# Mutations in a minibinder for a phosphoesterase

The target is a phosphoesterase from the Terrabacteria group.

Target sequence: MKALIISDIHGSSYYLKKVLDNECYFDKLIILGDILYHGPRNDLPYGYNPKEVIKILNNLKTKIIAVKGNCEAYVDQMVLDFPICESSFVSMNNLDLFLTHGHLINEEHPISLPYKTIVLYGHTHIHKISEVNGNTYLNPGSVSLAKGDKINSYAILENNKITIYDLNKNVLMQYSQSIKYE

Starting binder sequence: QSDFRLFEFLIKSGRPEFIIILSNKDAKKQAPRIIELLKENGYDLVKEDDDRYYFKHRDSDYQVIISLDPIEN

Predicted complex (target, then binder):
């Protein structure tokens, strides 16, 4: 199974389309929050068009697993045809994934999880892979409003690997989980 | 491979809202056990829509969604 992992779209239809053009085939689209609205602390991203983002994502609704970010308004659920939840647990490719936006639970404020659970989070707009208390914390970055190195990014889960790409499909970072025999 | 203890932790911790996605045959076999755990922790089934089962907690605004992913591994 192949999953496209994106976060912090902030209403940019331009960058959403660019990522979808790069990744024309996937079984699941994981969205780690801040989908439609840019929030009071961010400028408008290039290609800000929430109505077009809604249209694109609703056409993919059966593939989407999404969590709610700090920018999600009550009315956003009314226009999105897939649930946006506070968090999600996903078992995929023999990996255990805990999905959260990262404004409450993140590498600085972790929760107790079973060994080898992978936490997918966003919020910071900074692509990152770190280890906290036996769990991997992975942020794909923002597709539209990158901070830190200012490189917009997304991730691909395929097999036992999660790879972070820039928008030119260059590999930025990679994680893989070893198989244990007991 | 999915650890039932993770489901137990999430349900008992009282997360305001989350979704559990069962994406393979082995994960789907756990659905009856997860549903029983939800009922034991004060959740009632309030809606079924496609392959999604919506549970609401009796005494809070908490909600759990169980999704049986139609795509097999």

All structures and binding outcomes here come from computational predictions, not from measurements.

## R15I

Problem: What happens when R15, in a loop of the starting binder, becomes isoleucine?

Solution: Predicted affinity is essentially unchanged. A positive charge gives way to a hydrophobic branch, but neither version has a reliable placement on the target. The starting design is kept.

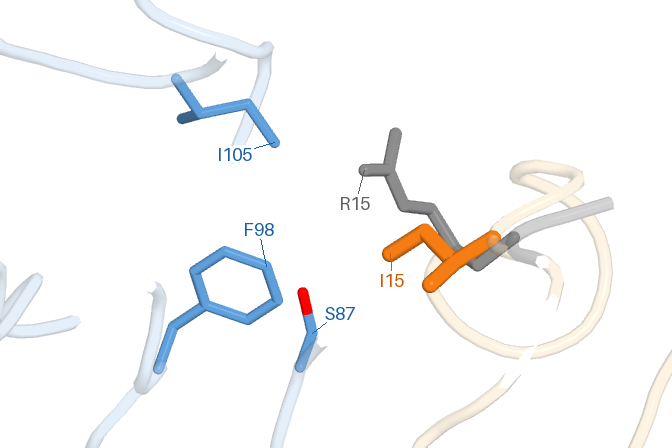
Binder mutation R15I near target S87, F98 and I105, with the old side chain gray, the new one orange and target residues blue. Each close-up shows one of several predicted models, with close polar atoms joined by dashes; the text goes by what most predictions agree on, which may be fewer bonds.

## S23N

Problem: Does S23N, in another binder loop, alter binding?

Solution: It is predicted to make little difference. Asparagine offers more hydrogen-bonding options than serine, yet the binder's position remains uncertain, and the mutation is dropped.

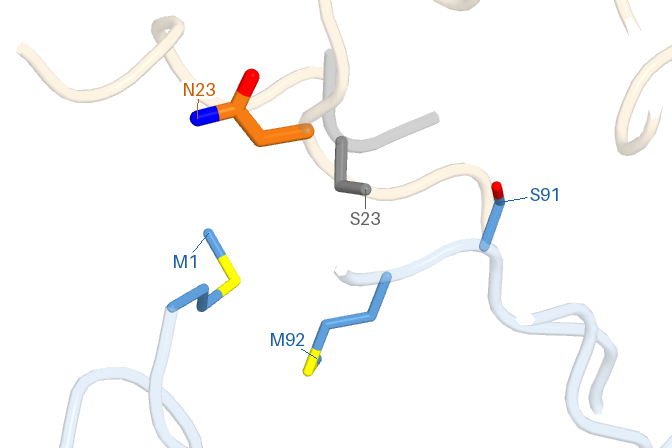
S23N with target M1, S91 and M92.

## F18W

Problem: How does F18W, which enlarges an aromatic side chain on the binder's first strand, fare?

Solution: Predicted affinity stays about level. Neither ring gives a well-defined complex, so no contacts can be compared. F18 stays.

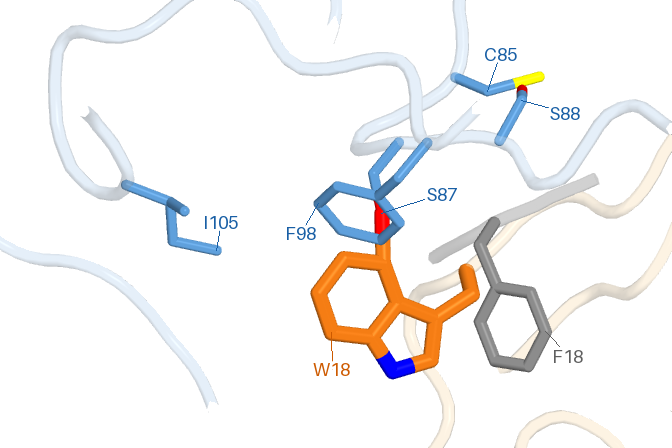
F18W with target C85, S87, S88 and F98.

## L6M

Problem: What does L6M do in the binder's first helix?

Solution: Predicted binding hardly moves. Methionine is similarly hydrophobic and more flexible, but the docking is still unresolved. L6 remains.

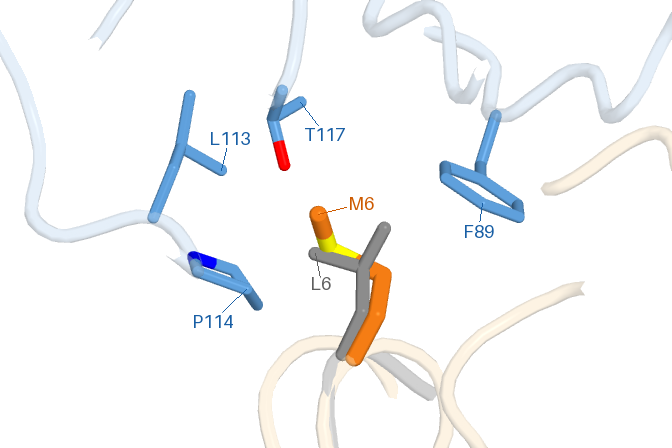
L6M with target F89, L113 and P114.

## E17K

Problem: What follows from E17K, a charge reversal on the binder's first strand?

Solution: Predicted affinity holds about steady, and E17 is retained. With no dependable binding geometry, the result says little about which charge suits this position.

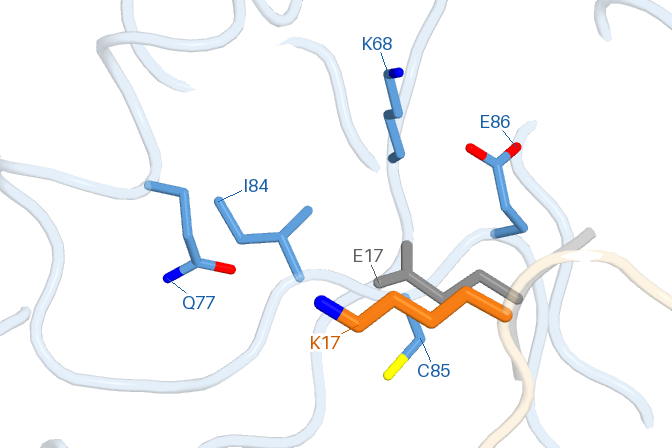
E17K with target K68, C85 and E86.

## E17H

Problem: And if the same binder residue becomes a mostly neutral histidine?

Solution: E17H leaves predicted affinity much as it was. The binder again has no settled place on the target, and the starting design remains the best design so far.

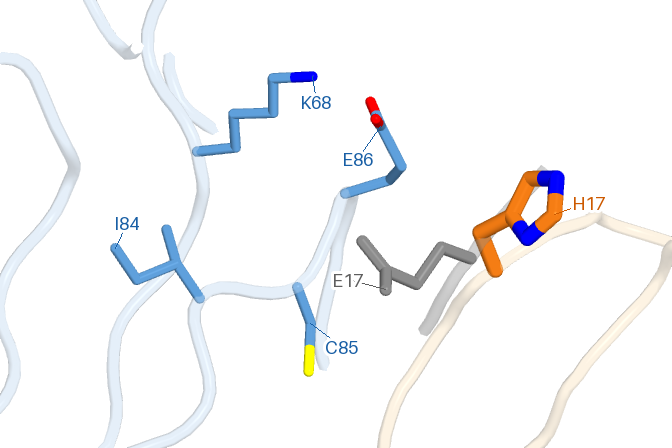
E17H with target K68, I84, C85 and E86.

## I21Y

Problem: What does I21Y, farther along the binder's first strand, do?

Solution: Predicted affinity rises sharply, and a well-defined complex appears. Y21 rests against target K28, I65, V90 and M92, while its backbone hydrogen-bonds to that of target F89.

The broad ring probably covers this largely hydrophobic patch, which includes the carbon chain of the lysine, and so helps hold the binder's strand alongside the target's. This becomes the best design so far.

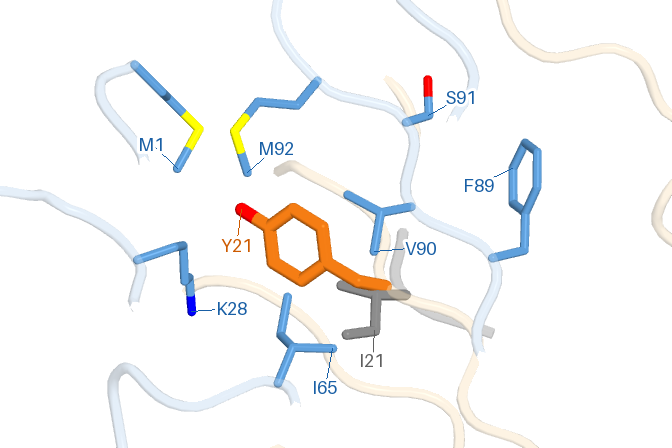
I21Y with target K28, I65, V90 and M92.

## Y21M

Problem: How does methionine compare with the binder's new tyrosine?

Solution: Y21M is predicted to impair binding. M21 keeps the backbone bond to target F89 and the contacts with target K28, I65 and V90, but loses target M92. Binder D69 newly touches target K28.

A slender hydrophobic chain seems to cover the patch less fully than a ring does. Y21 stays.

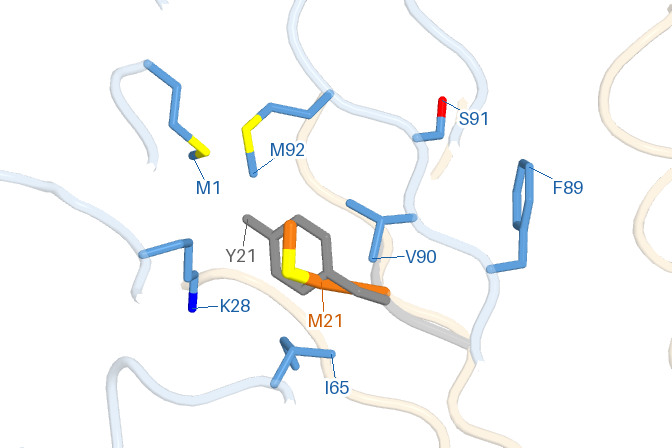
Y21M with target K28, I65, V90 and M92.

## R52N

Problem: On the binder's third strand, what is the effect of R52N?

Solution: Predicted affinity falls steeply. R52 hydrogen-bonds to the backbone of target K61 and I64 and lies against target P83. With asparagine, the whole complex becomes uncertain.

Asparagine can donate hydrogen bonds too, but is probably too short to reach those backbone oxygens. R52 is kept.

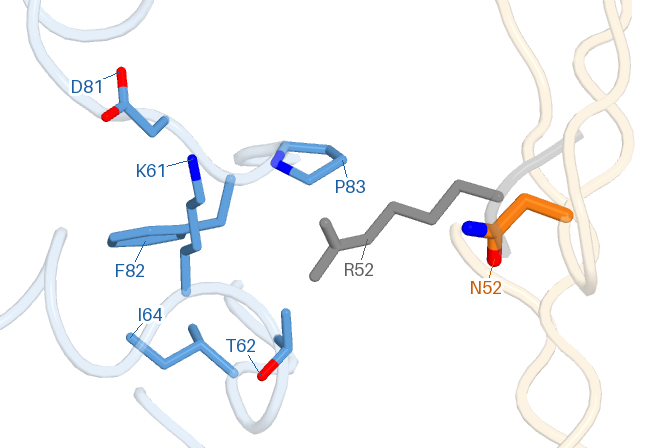
R52N with target K61, I64 and P83.

## R52I

Problem: What about a hydrophobic residue at that binder position, as in R52I?

Solution: Here too, predicted affinity decreases greatly, and the binder loses its defined placement. Isoleucine might suit target P83, but its side chain cannot hydrogen-bond to the backbone of target K61 or I64. Together, the two substitutions suggest a need for both reach and hydrogen-bond donors, so arginine remains.

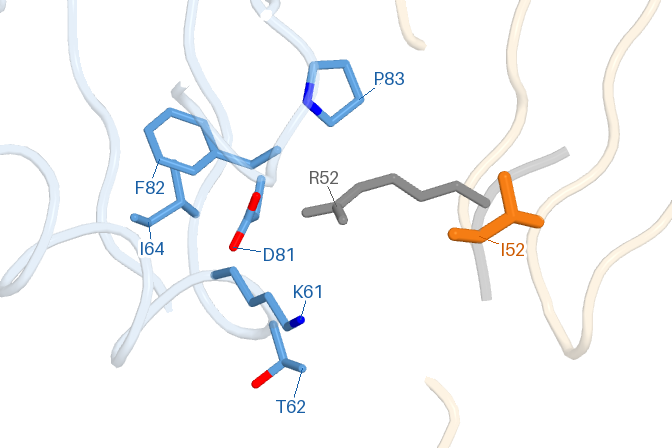
R52I with target K61, I64 and P83.

## I19R

Problem: How does the best design so far respond to I19R, in its first strand?

Solution: Predicted affinity decreases. I19 touches target C85 and S88. R19 keeps the C85 contact and the strand's backbone bonds, trades side-chain packing with target S88 for I65, and hydrogen-bonds to the backbone of target I64.

Meanwhile, binder R52 loses its own bond to target I64, and binder D50 loses both its salt bridge with target K61 and its contact with target T62. The new arginine appears to compete with R52 and unsettle its surroundings. The mutation is dropped.

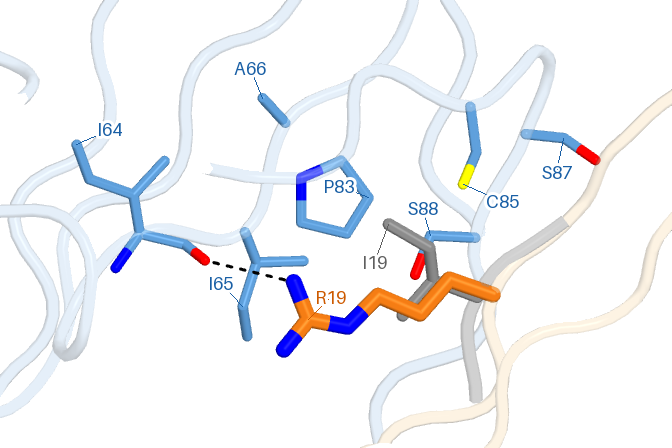
I19R with target I64, I65, C85 and S88.

## Y21E

Problem: What happens when Y21E puts a negative charge on the binder beside target K28?

Solution: The mutation is predicted to impair binding. E21 forms a salt bridge with target K28, still touches target I65 and V90, and adds a backbone bond to target S91. Binder N24 also bonds to target S91, and binder D69 meets target K28.

Like methionine, however, glutamate loses target M92. The added polar contacts apparently do not repay the loss of the ring, and Y21 is retained.

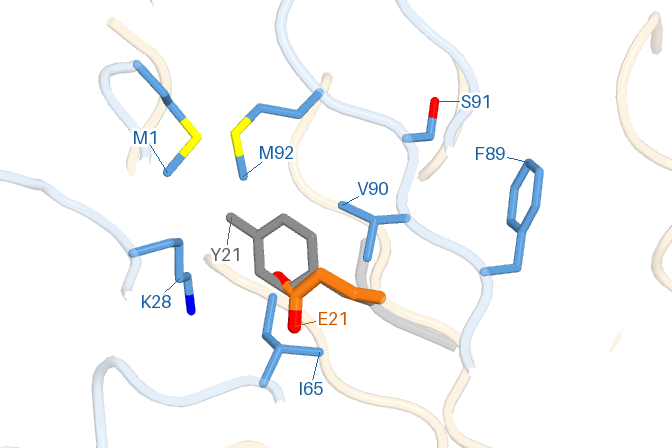
Y21E with target K28, I65, V90 and M92.

## L6A

Problem: What does shortening a side chain in the binder's first helix with L6A do?

Solution: Predicted affinity falls. L6 sits against target F89 and P114, whereas alanine reaches only the proline. The methyl group probably leaves this hydrophobic site underfilled. Leucine stays.

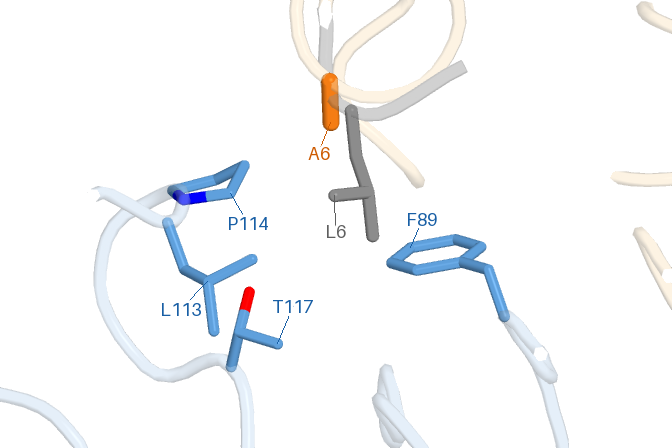
L6A with target F89 and P114.

## L6I

Problem: How does L6I, which keeps the binder side chain's size but moves its branch, compare?

Solution: L6I is predicted to improve binding. Isoleucine preserves the contacts with target F89 and P114 and also touches target D96. Its shape may fit the site more closely, though the contacts alone do not establish why. It joins I21Y in the best design so far.

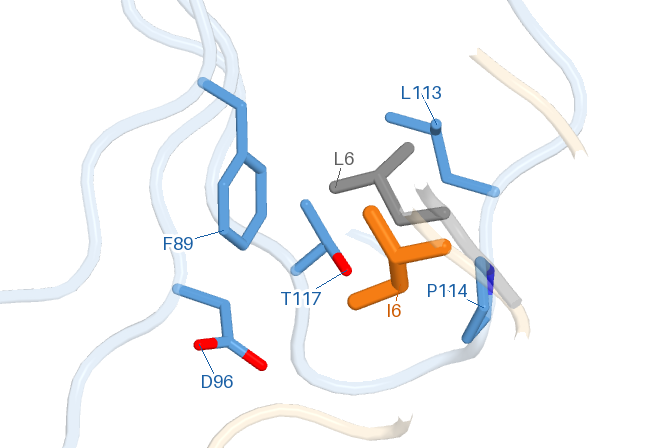
L6I with target F89, D96 and P114.

## I19Q

Problem: What comes of placing a neutral, polar residue in the binder's first strand with I19Q?

Solution: Predicted affinity increases. In the best design so far, I19 touches target P83 and C85. Q19 keeps only C85 of these, while its backbone still bonds to target S87, S88 and F89.

No new contact explains the gain. One possibility is that glutamine, shorter than arginine and uncharged, suits a partly polar site without displacing binder R52. I19Q is carried forward.

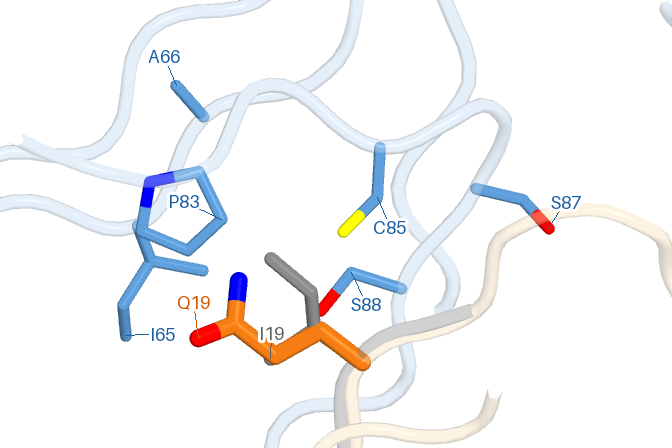
I19Q with target P83, C85, S87 and S88.

## S13L

Problem: Does S13L, a larger hydrophobic residue in the binder's first helix, change binding?

Solution: Predicted affinity falls. S13 has no consistent target contact, and L13 only grazes target I111. Binder R15 gains a salt bridge with target E86, but binder S2, I6 and F9 lose their packing against target F89, L113 and I111, respectively.

That pattern suggests that the leucine shifts the helix away from its seat. S13 is kept.

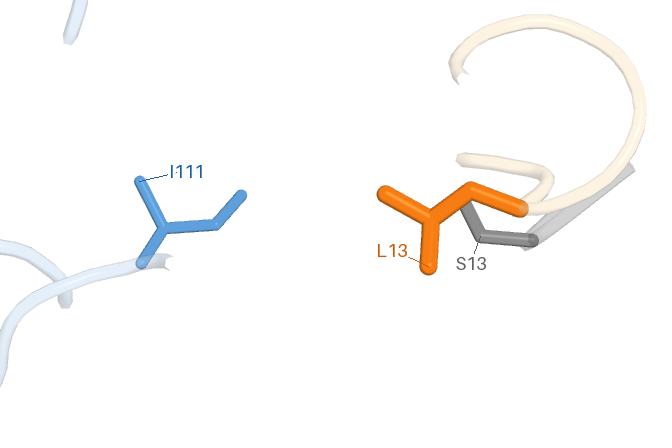
S13L with target I111.

## S2R

Problem: What is the effect of S2R, in the loop at the binder's N-terminus?

Solution: S2R is predicted to impair binding. S2 touches target F89 and hydrogen-bonds to target S91 and D96. Arginine keeps a bond to S91 and lies against D96, forming a salt bridge, but loses F89.

An exposed salt bridge on a flexible side chain may be worth less than serine's compact fit. S2 stays.

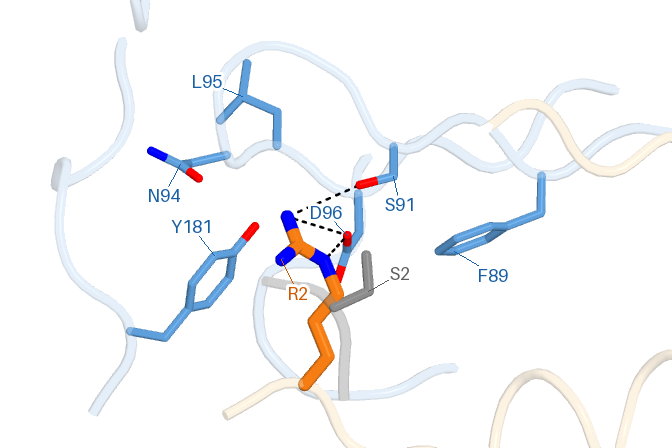
S2R with target F89, S91 and D96.

## The resulting design

The best design overall carries L6I/I19Q/I21Y. Its predicted affinity is far higher than that of the starting binder, and its interface is modelled with confidence.

Final binder sequence: QSDFRIFEFLIKSGRPEFQIYLSNKDAKKQAPRIIELLKENGYDLVKEDDDRYYFKHRDSDYQVIISLDPIEN

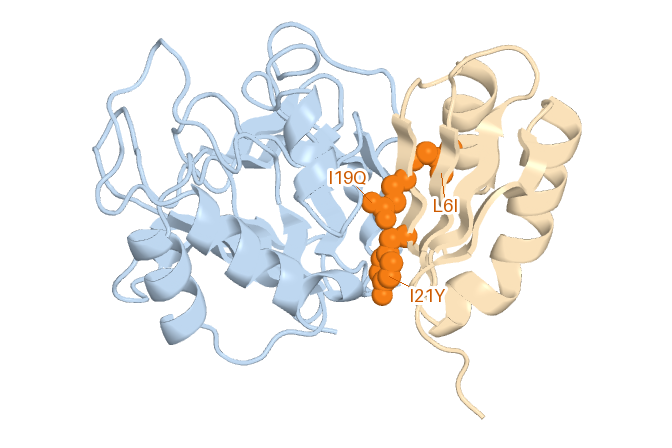
The final complex, with the target pale blue, the binder pale orange and side chains that differ from the start as orange spheres.

## What this target wants from a binder

The predictions favor a binder strand, running from E17 to S23, that pairs backbone to backbone with the target between E86 and S91. At binder position 21, they prefer tyrosine's broad ring, spanning target K28, I65, V90 and M92, over isoleucine, methionine or glutamate. At binder position 19, neutral glutamine does best among the residues tried.

Binder position 52 appears to need arginine's long reach to the backbone of target K61 and I64. Salt bridges from binder E17, D50 and D69 to target K68, K61 and K28 also feature in the final model, though their individual worth is not established.

The binder's first helix supplies hydrophobic packing through I6, F7, F9 and L10, which together cover target F89, F98, I111, L113 and P114. The predictions favor isoleucine at binder position 6 and small serines at 2 and 13.

They argue against trimming binder position 6 to alanine, replacing binder R52 with a shorter residue, or adding an arginine that competes with it. They also discourage gaining a salt bridge at the expense of existing packing, as in Y21E, S13L and S2R.